# Designing a minibinder for a Rieske domain

The target is a Rieske 2Fe-2S domain-containing protein from Armatimonadota.

Target sequence: MPFSQTEIALKSVNLGSIQQIPPGEGREFAVDGELIAIFHSRNGKTYATQALCPHRQAPLADGLLGGATLQCPYHAWKFDLETGRKLGDDACELDTYAVNLTAAGEIILTL

Starting binder, 89 residues: SALEEAIILYQKALKVYRNSPIGAAKITMRLVGAKVLLYRVTGDEFILENAKEDLEEFKRRRPGRKAEAREIERLVDNPFGPFDLFNLQ

Computed backbone of the complex, before any changes:
Amino acid sequence: MPFSQTEIALKSVNLGSIQQIPPGEGREFAVDGELIAIFHSRNGKTYATQALCPHRQAPLADGLLGGATLQCPYHAWKFDLETGRKLGDDACELDTYAVNLTAAGEIILTL
Amino acid sequence: SALEEAIILYQKALKVYRNSPIGAAKITMRLVGAKVLLYRVTGDEFILENAKEDLEEFKRRRPGRKAEAREIERLVDNPFGPFDLFNLQ
Repeated sequence: MPFSQTEIALKSVNLGSIQQIPPGEGREFAVDGELIAIFHSRNGKTYATQALCPHRQAPLADGLLGGATLQCPYHAWKFDLETGRKLGDDACELDTYAVNLTAAGEIILTL
Repeated sequence: SALEEAIILYQKALKVYRNSPIGAAKITMRLVGAKVLLYRVTGDEFILENAKEDLEEFKRRRPGRKAEAREIERLVDNPFGPFDLFNLQ
């Protein structure tokens, strides 16, 4: 494959055990120069988004997490973590990333 | 709002004091109290449900701290009942 194919973002990174993120919490990770927020929901799922809220750059990892819903730490905006969409209107959308857990509970982030 | 900022600070403090039984109990009580007050102002059921999850997590992590769990439970069960956030014990 030619090097021009390197622009395709088909890269997976192991971020370690999901247990480093207690259920109901998020953590910010620096991955290849980007800041990514990983959320460990009490619904048993893991989500990945951009680290900062588009509204006022609030750190999303500090937000209130309930199921697949994330409330931004400031100004009460809520996002659906499955889609990245803001609830209540279509003012903005979070970048989301594919994230999966291995059988051993390790976080695999795909950029 | 000041309540939203307090919630963020209490959540961060709880991460630091998670392994301190007394500290974790005091911070959890104030965190839940702040969420209950925010629920009063906003009517947002998401906030109250989030506070109930904090209670359940506290009960799982600190099963021997039943007096504190009962006080936290009183806050979420009676969200319009009187209390003073800064005097929660």

The target's site spans strands around Glu25, Leu64 and Lys78, a helical turn at Asp62, and loops bearing Arg42 and Tyr74. All structures here are modeled, so every binding effect is a prediction.

Mutated residues belong to the binder, and their contact partners to the target. Each trial builds on the current lead, initially the starting binder, and only improvements carry forward.

## Trial 1

Problem: Arg18 forms a salt bridge with Glu25, Phe46 lies against Leu64, Gly66, Thr69, Gln71 and Lys78, and Ile47 grazes Leu64. How would Arg18→Lys/Phe46→Leu/Ile47→Met fare?

Solution: Likely far worse than the current lead. No reliable binding mode emerges. Leucine may cover that broad patch less well than a ring.

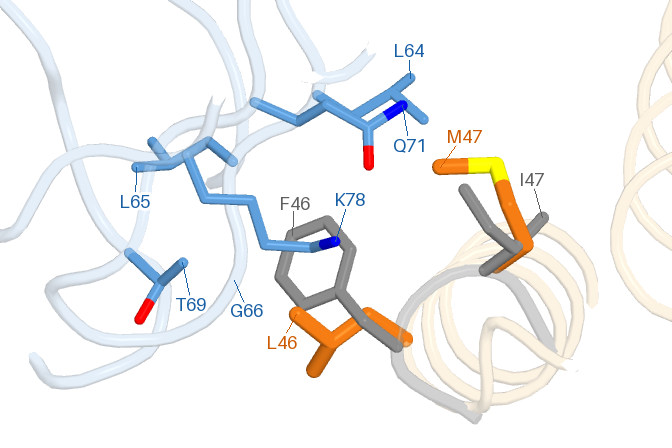
Phe46→Leu/Ile47→Met overlaid on the earlier pose near Leu64 and Gln71, with old side chains gray, new ones orange and target residues blue. Only one of the repeated predictions is pictured each time, with dashes for its possible hydrogen bonds; only those that persist from model to model count as bonds in the text.

## Trial 2

Problem: In helix 1, Lys15 skims Glu25 and Asp62; in helix 3, Ile47 grazes Leu64. Is it true that Lys15→Arg/Ile47→Val binds more poorly?

Solution: No, it is predicted to bind more strongly and becomes the current lead. Arg15 rests against Arg27, despite their like charges, and pairs with Asp62, probably helped by its broad guanidinium group. Val47 still makes only marginal contact.

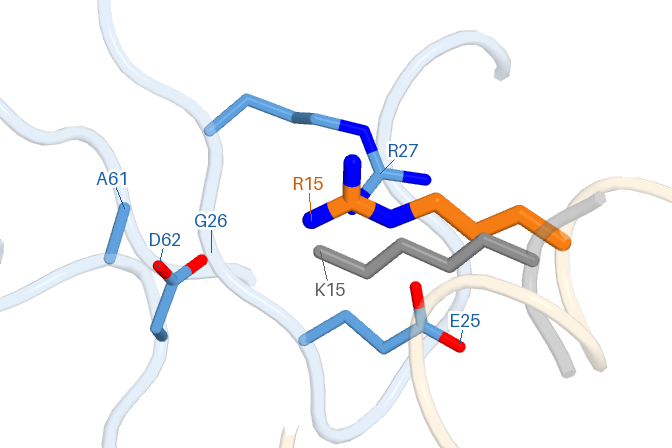
Lys15→Arg beside Glu25, Arg27 and Asp62.

## Trial 3

Problem: Ile8 touches Asp62 and Tyr74, Phe46 covers the Leu64 patch, and Glu57 pairs with Arg42. Would Ile8→Arg/Phe46→Gln/Glu57→Gln lose grip?

Solution: Yes, its predicted grip loosens greatly, leaving no dependable pose. Making two hydrophobic residues polar and neutralizing a salt-bridge partner could each contribute.

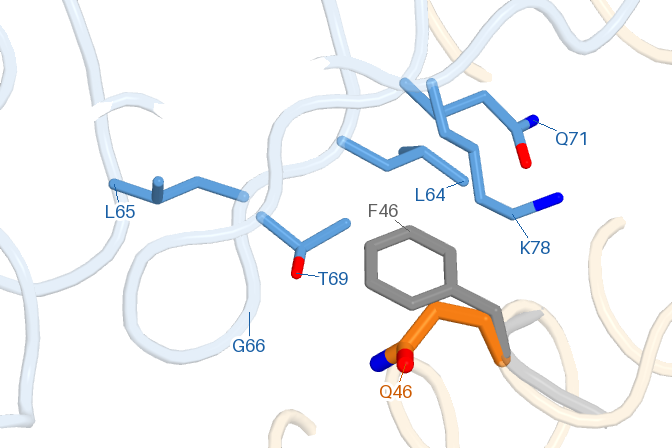
Phe46→Gln overlaid on the earlier pose near Leu64, Thr69 and Gln71.

## Trial 4

Problem: Arg15 pairs with Asp62, and Glu57 with Arg42. Does Arg15→Met/Glu57→Val improve binding?

Solution: No, predicted binding declines sharply. Both uncharged replacements merely brush the target, and binder Arg18 also loses Glu25. The missing charge pairs are the likely cause.

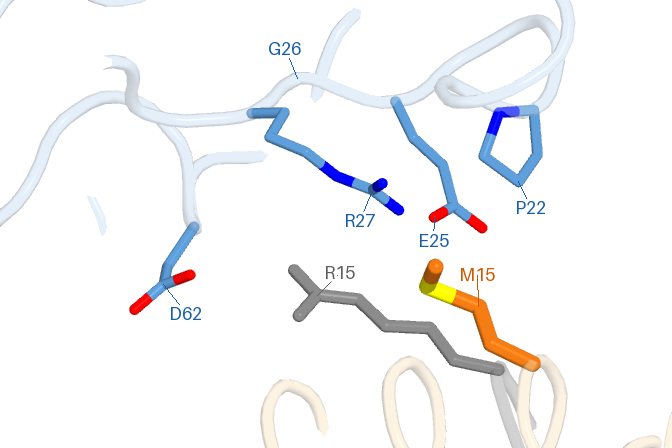
Arg15→Met near Glu25, Arg27 and Asp62.

## Trial 5

Problem: Arg15 meets Arg27 and Asp62, while Lys35 in helix 2 just reaches Leu64. Would Arg15→Glu/Lys35→Trp bind less well?

Solution: Yes, far less well in the model, with no credible placement. Glutamate may be repelled by Asp62 and Glu25, though the bulky tryptophan could also interfere.

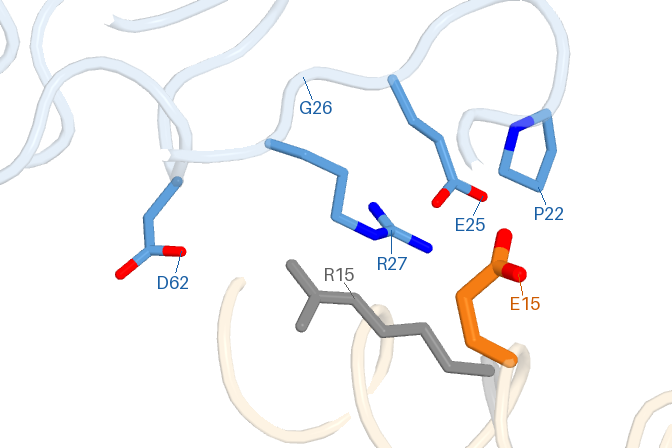
Arg15→Glu overlaid on the earlier pose near Glu25 and Asp62.

## Trial 6

Problem: Glu4 touches Tyr74, Gln11 hydrogen-bonds to the Asp62 backbone, and loop residues Ala24 and Gly81 lack steady contacts. How would Glu4→Asp/Gln11→Phe/Ala24→Asn/Gly81→Asp fare?

Solution: Likely far better, making it the current lead. The pose shifts, and Phe11 settles against Asp62, Pro73 and Tyr74. Binder Ile7 now reaches Tyr74, and binder Tyr10 meets Leu64 and the Asp62 backbone, while binder Lys12 loses its salt bridge. Aromatic packing plausibly drives the gain, since the other new residues make no steady contact, but Phe11 is not tested alone.

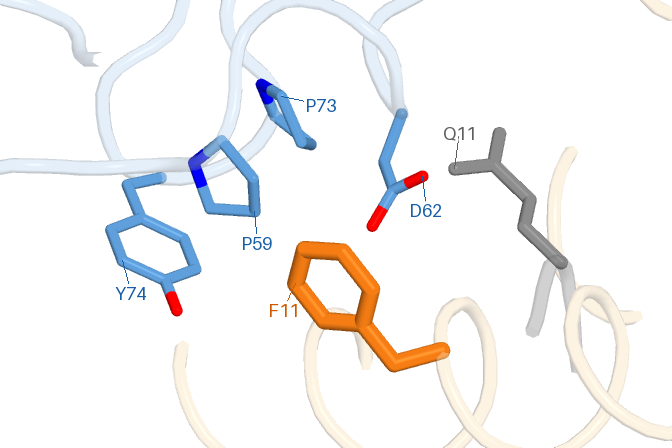
Gln11→Phe near Asp62, Pro73 and Tyr74, with the old binder overlaid on the new pose.

## Trial 7

Problem: Tyr10 and Leu14 meet Asp62, Phe46 covers Leu64, and Asn50 hydrogen-bonds to the Leu65 backbone. Is it true that Tyr10→Met/Leu14→Ser/Phe46→Arg/Asn50→Tyr binds more poorly?

Solution: Yes, it is expected to bind much more poorly, and no trustworthy pose appears. Disturbing packing and backbone hydrogen bonds on two helices probably costs too much.

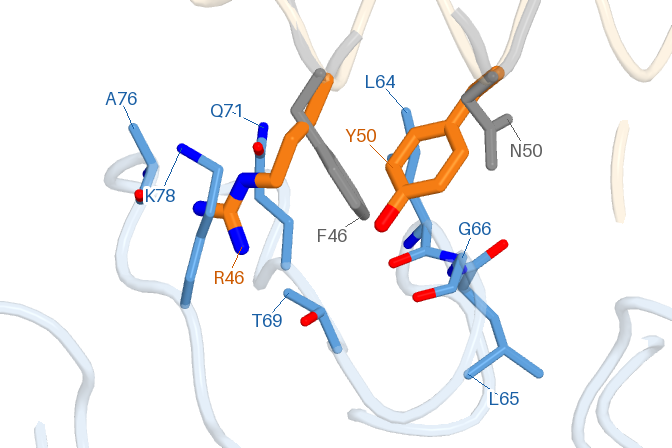
Phe46→Arg/Asn50→Tyr overlaid on the earlier pose near Leu64, Leu65 and Lys78.

## Trial 8

Problem: Phe46 and Val47 both now press against Leu64. Would Phe46→Tyr/Val47→Ala lose grip?

Solution: Yes, the modeled grip loosens drastically, and the placement is uncertain. Tyrosine's hydroxyl may not fit the patch, or alanine may leave a gap.

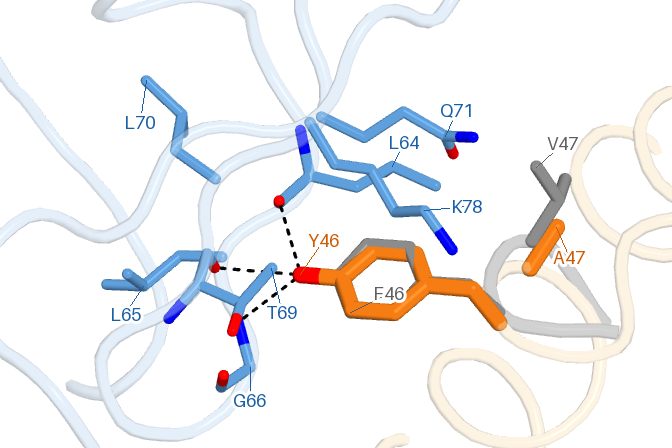
Phe46→Tyr/Val47→Ala near Leu64, Thr69 and Gln71.

## Trial 9

Problem: Phe11 sits against Pro73 and Tyr74, and Arg18 pairs with Glu25 and Asp62. Glu53 grazes Arg42, with which Glu57 pairs. Does Phe11→Ile/Arg18→Thr/Glu53→Arg/Glu57→Arg improve binding?

Solution: No, predicted binding falls steeply, without a reliable pose. Threonine is short and uncharged, isoleucine lacks a ring, and the new arginines probably repel Arg42.

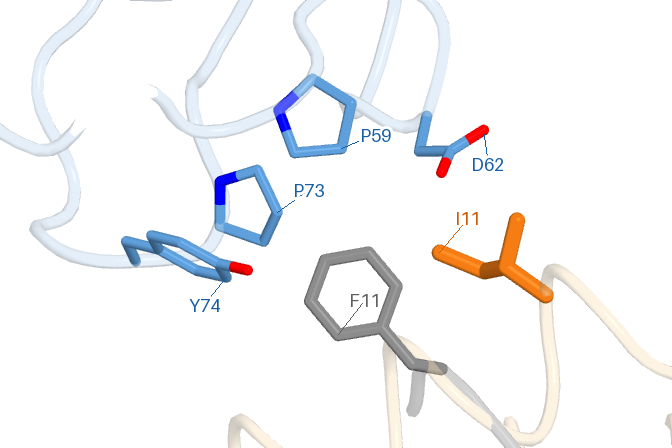
Phe11→Ile overlaid on the earlier pose near Pro73 and Tyr74.

## Trial 10

Problem: Tyr10 and Leu14 contact Asp62, and Glu57 pairs with Arg42. Would Tyr10→Pro/Leu14→Asp/Glu57→Lys bind less well?

Solution: Yes, much less well by prediction, with no convincing arrangement. Proline may distort helix 1, and both other mutations bring like charges together.

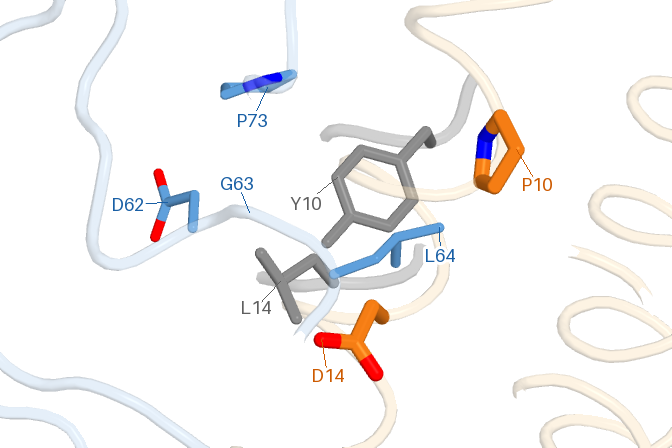
Tyr10→Pro/Leu14→Asp near Asp62 and Leu64.

## Trial 11

Problem: Phe11 rests on Asp62, Pro73 and Tyr74, while Gly23, Glu45 and Asn87 have no lasting contacts. How would Phe11→Arg/Gly23→Asn/Glu45→Asp/Asn87→Asp fare?

Solution: Likely worse than the current lead. In a shifted pose, Arg11 pairs with Glu25 and hydrogen-bonds to the Asp62 and Gly63 backbone. These gains apparently fail to offset the lost ring packing and the contacts that binder Ile7 and Tyr10 give up.

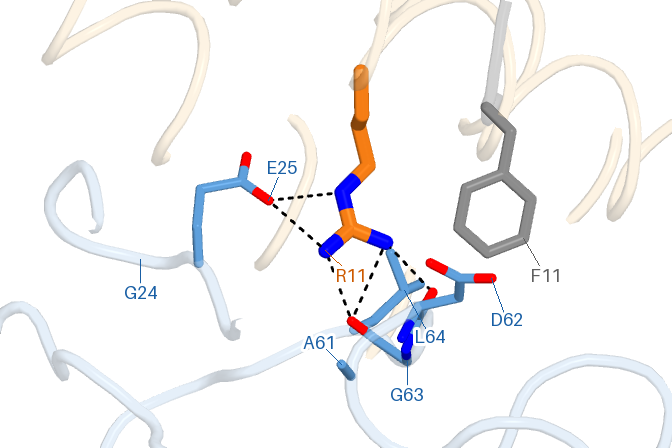
Phe11→Arg near Glu25, Asp62 and Gly63, with the old binder overlaid on the new pose.

## Trial 12

Problem: Ile7 touches Tyr74, Asp44 pairs with Lys78, Asn50 bonds to the Leu65 backbone, and Arg61 grazes Pro22. Is it true that Ile7→Tyr/Asp44→Pro/Asn50→Trp/Arg61→Met binds more poorly?

Solution: Yes, far more poorly in the prediction, which yields no dependable pose. Proline cannot keep the salt bridge, and the larger rings may crowd the interface.

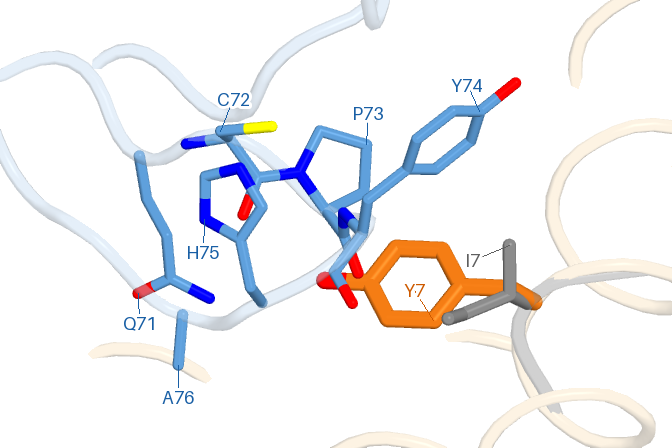
Ile7→Tyr overlaid on the earlier pose near Pro73 and Tyr74.

## Trial 13

Problem: Glu53 grazes Arg42, Glu57 pairs with it, and Arg60 places a like charge nearby. Would Glu53→Trp/Glu57→Trp/Arg60→Tyr lose grip?

Solution: Yes, its computed grip loosens greatly. Trp53 leans on Arg42 and Trp57 on Pro23, but the pose shifts, costing binder Ile7 and Tyr10 their contacts. Aromatic bulk seems a poor substitute for the salt bridge.

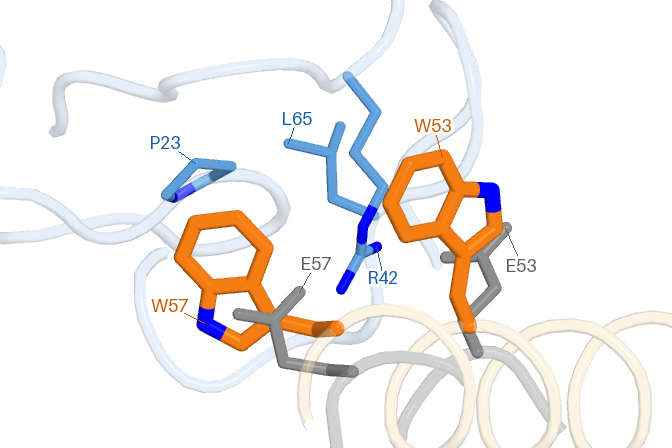
Glu53→Trp/Glu57→Trp near Pro23 and Arg42.

## Trial 14

Problem: Leu14 rests on Asp62, while Glu53 and Glu57 face Arg42. Does Leu14→Asp/Glu53→Gly/Glu57→Tyr improve binding?

Solution: No, predicted binding drops sharply. Tyr57 meets Pro23 and binder Asp54 takes over the Arg42 salt bridge, but Asp14 only skims Asp62. Repulsion there, or glycine destabilizing helix 3, may outweigh the gains.

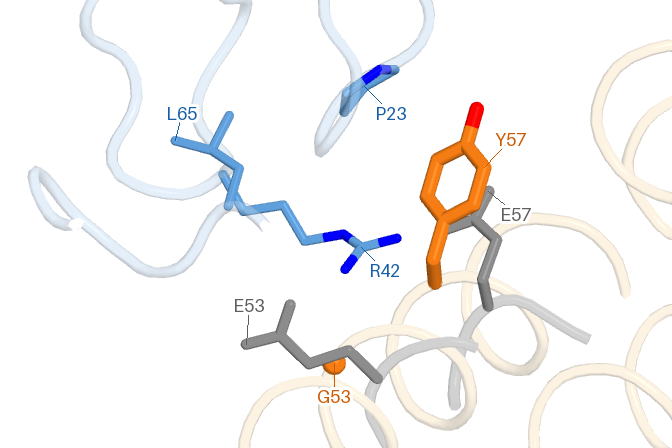
Glu53→Gly/Glu57→Tyr near Pro23 and Arg42.

## Trial 15

Problem: Phe11 covers Asp62, Pro73 and Tyr74, Leu14 touches Asp62, and Tyr17 brushes Glu25. Would Phe11→Leu/Leu14→Met/Tyr17→Trp bind less well?

Solution: Yes, it is predicted to bind less well. Trp17 hydrogen-bonds to Glu25, but Leu11 retains only Tyr74, Met14 hardly reaches Asp62, and binder Arg18 loses its Gly26 backbone bond. Thinner packing probably explains the decline.

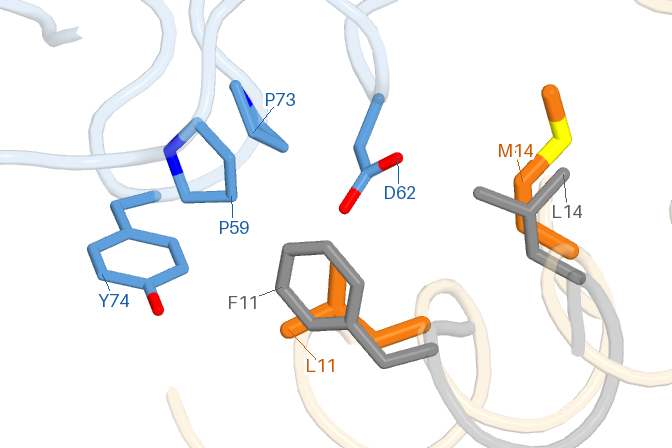
Phe11→Leu/Leu14→Met near Asp62, Pro73 and Tyr74.

## Trial 16

Problem: Val16 and Asn19 in helix 1, and Arg65 in a loop, make no steady target contact. How would Val16→Glu/Asn19→Ala/Arg65→Leu fare?

Solution: Likely better, so it becomes the current lead. The new residues also stay off the target, though binder Ile22 now meets Pro22. Contacts explain little here; glutamate and alanine may simply stabilize the helix.

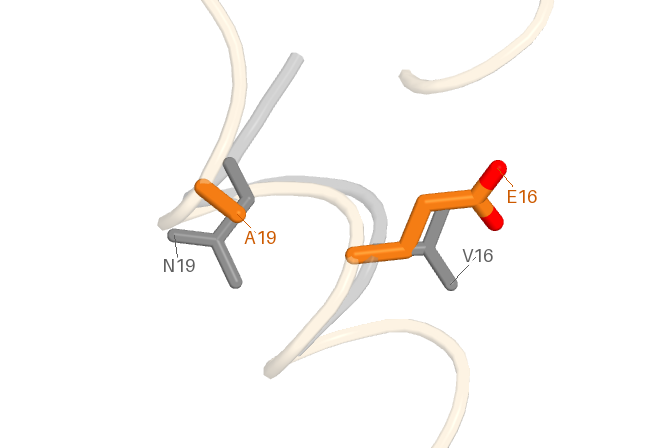
Val16→Glu/Asn19→Ala, with no target residue close enough to draw.

## The final design

The best design combines the mutations of trials 2, 6 and 16. It is predicted to bind far better than the starting binder, with a confidently modeled interface.

Final sequence: SALDEAIILYFKALREYRASPIGNAKITMRLVGAKVLLYRVTGDEFVLENAKEDLEEFKRRRPGLKAEAREIERLVDNPFDPFDLFNLQ

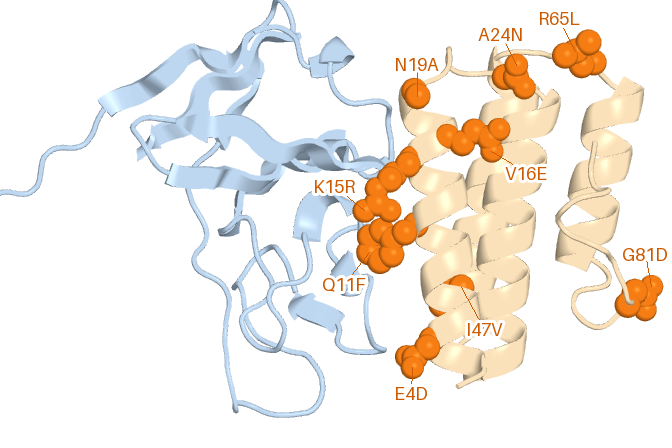
The final complex, with the target pale blue, the binder pale orange and side chains that differ from the start as orange spheres.

## What this target wants

Because mutations come in groups, these preferences are inferences. On binder helix 1, the predictions favor phenylalanine at 11 against target Pro59, Pro73 and Tyr74, supported by Ile7, Tyr10 and Leu14. They also favor a long, positive Arg18, which reaches target Glu25, Asp62 and nearby backbone.

On binder helix 3, they favor Phe46 and a compact, hydrophobic Val47 over target Leu64, with the small, polar Asn50 bonding to the target's Leu65 backbone. Acidic binder residues Asp44 and Glu57 complement target Lys78 and Arg42.

The predictions disfavor replacing Phe11, Phe46 or Glu57, adding acids beside target Asp62, putting proline within helix 1, and placing bulky rings at binder positions 50, 53 or 57.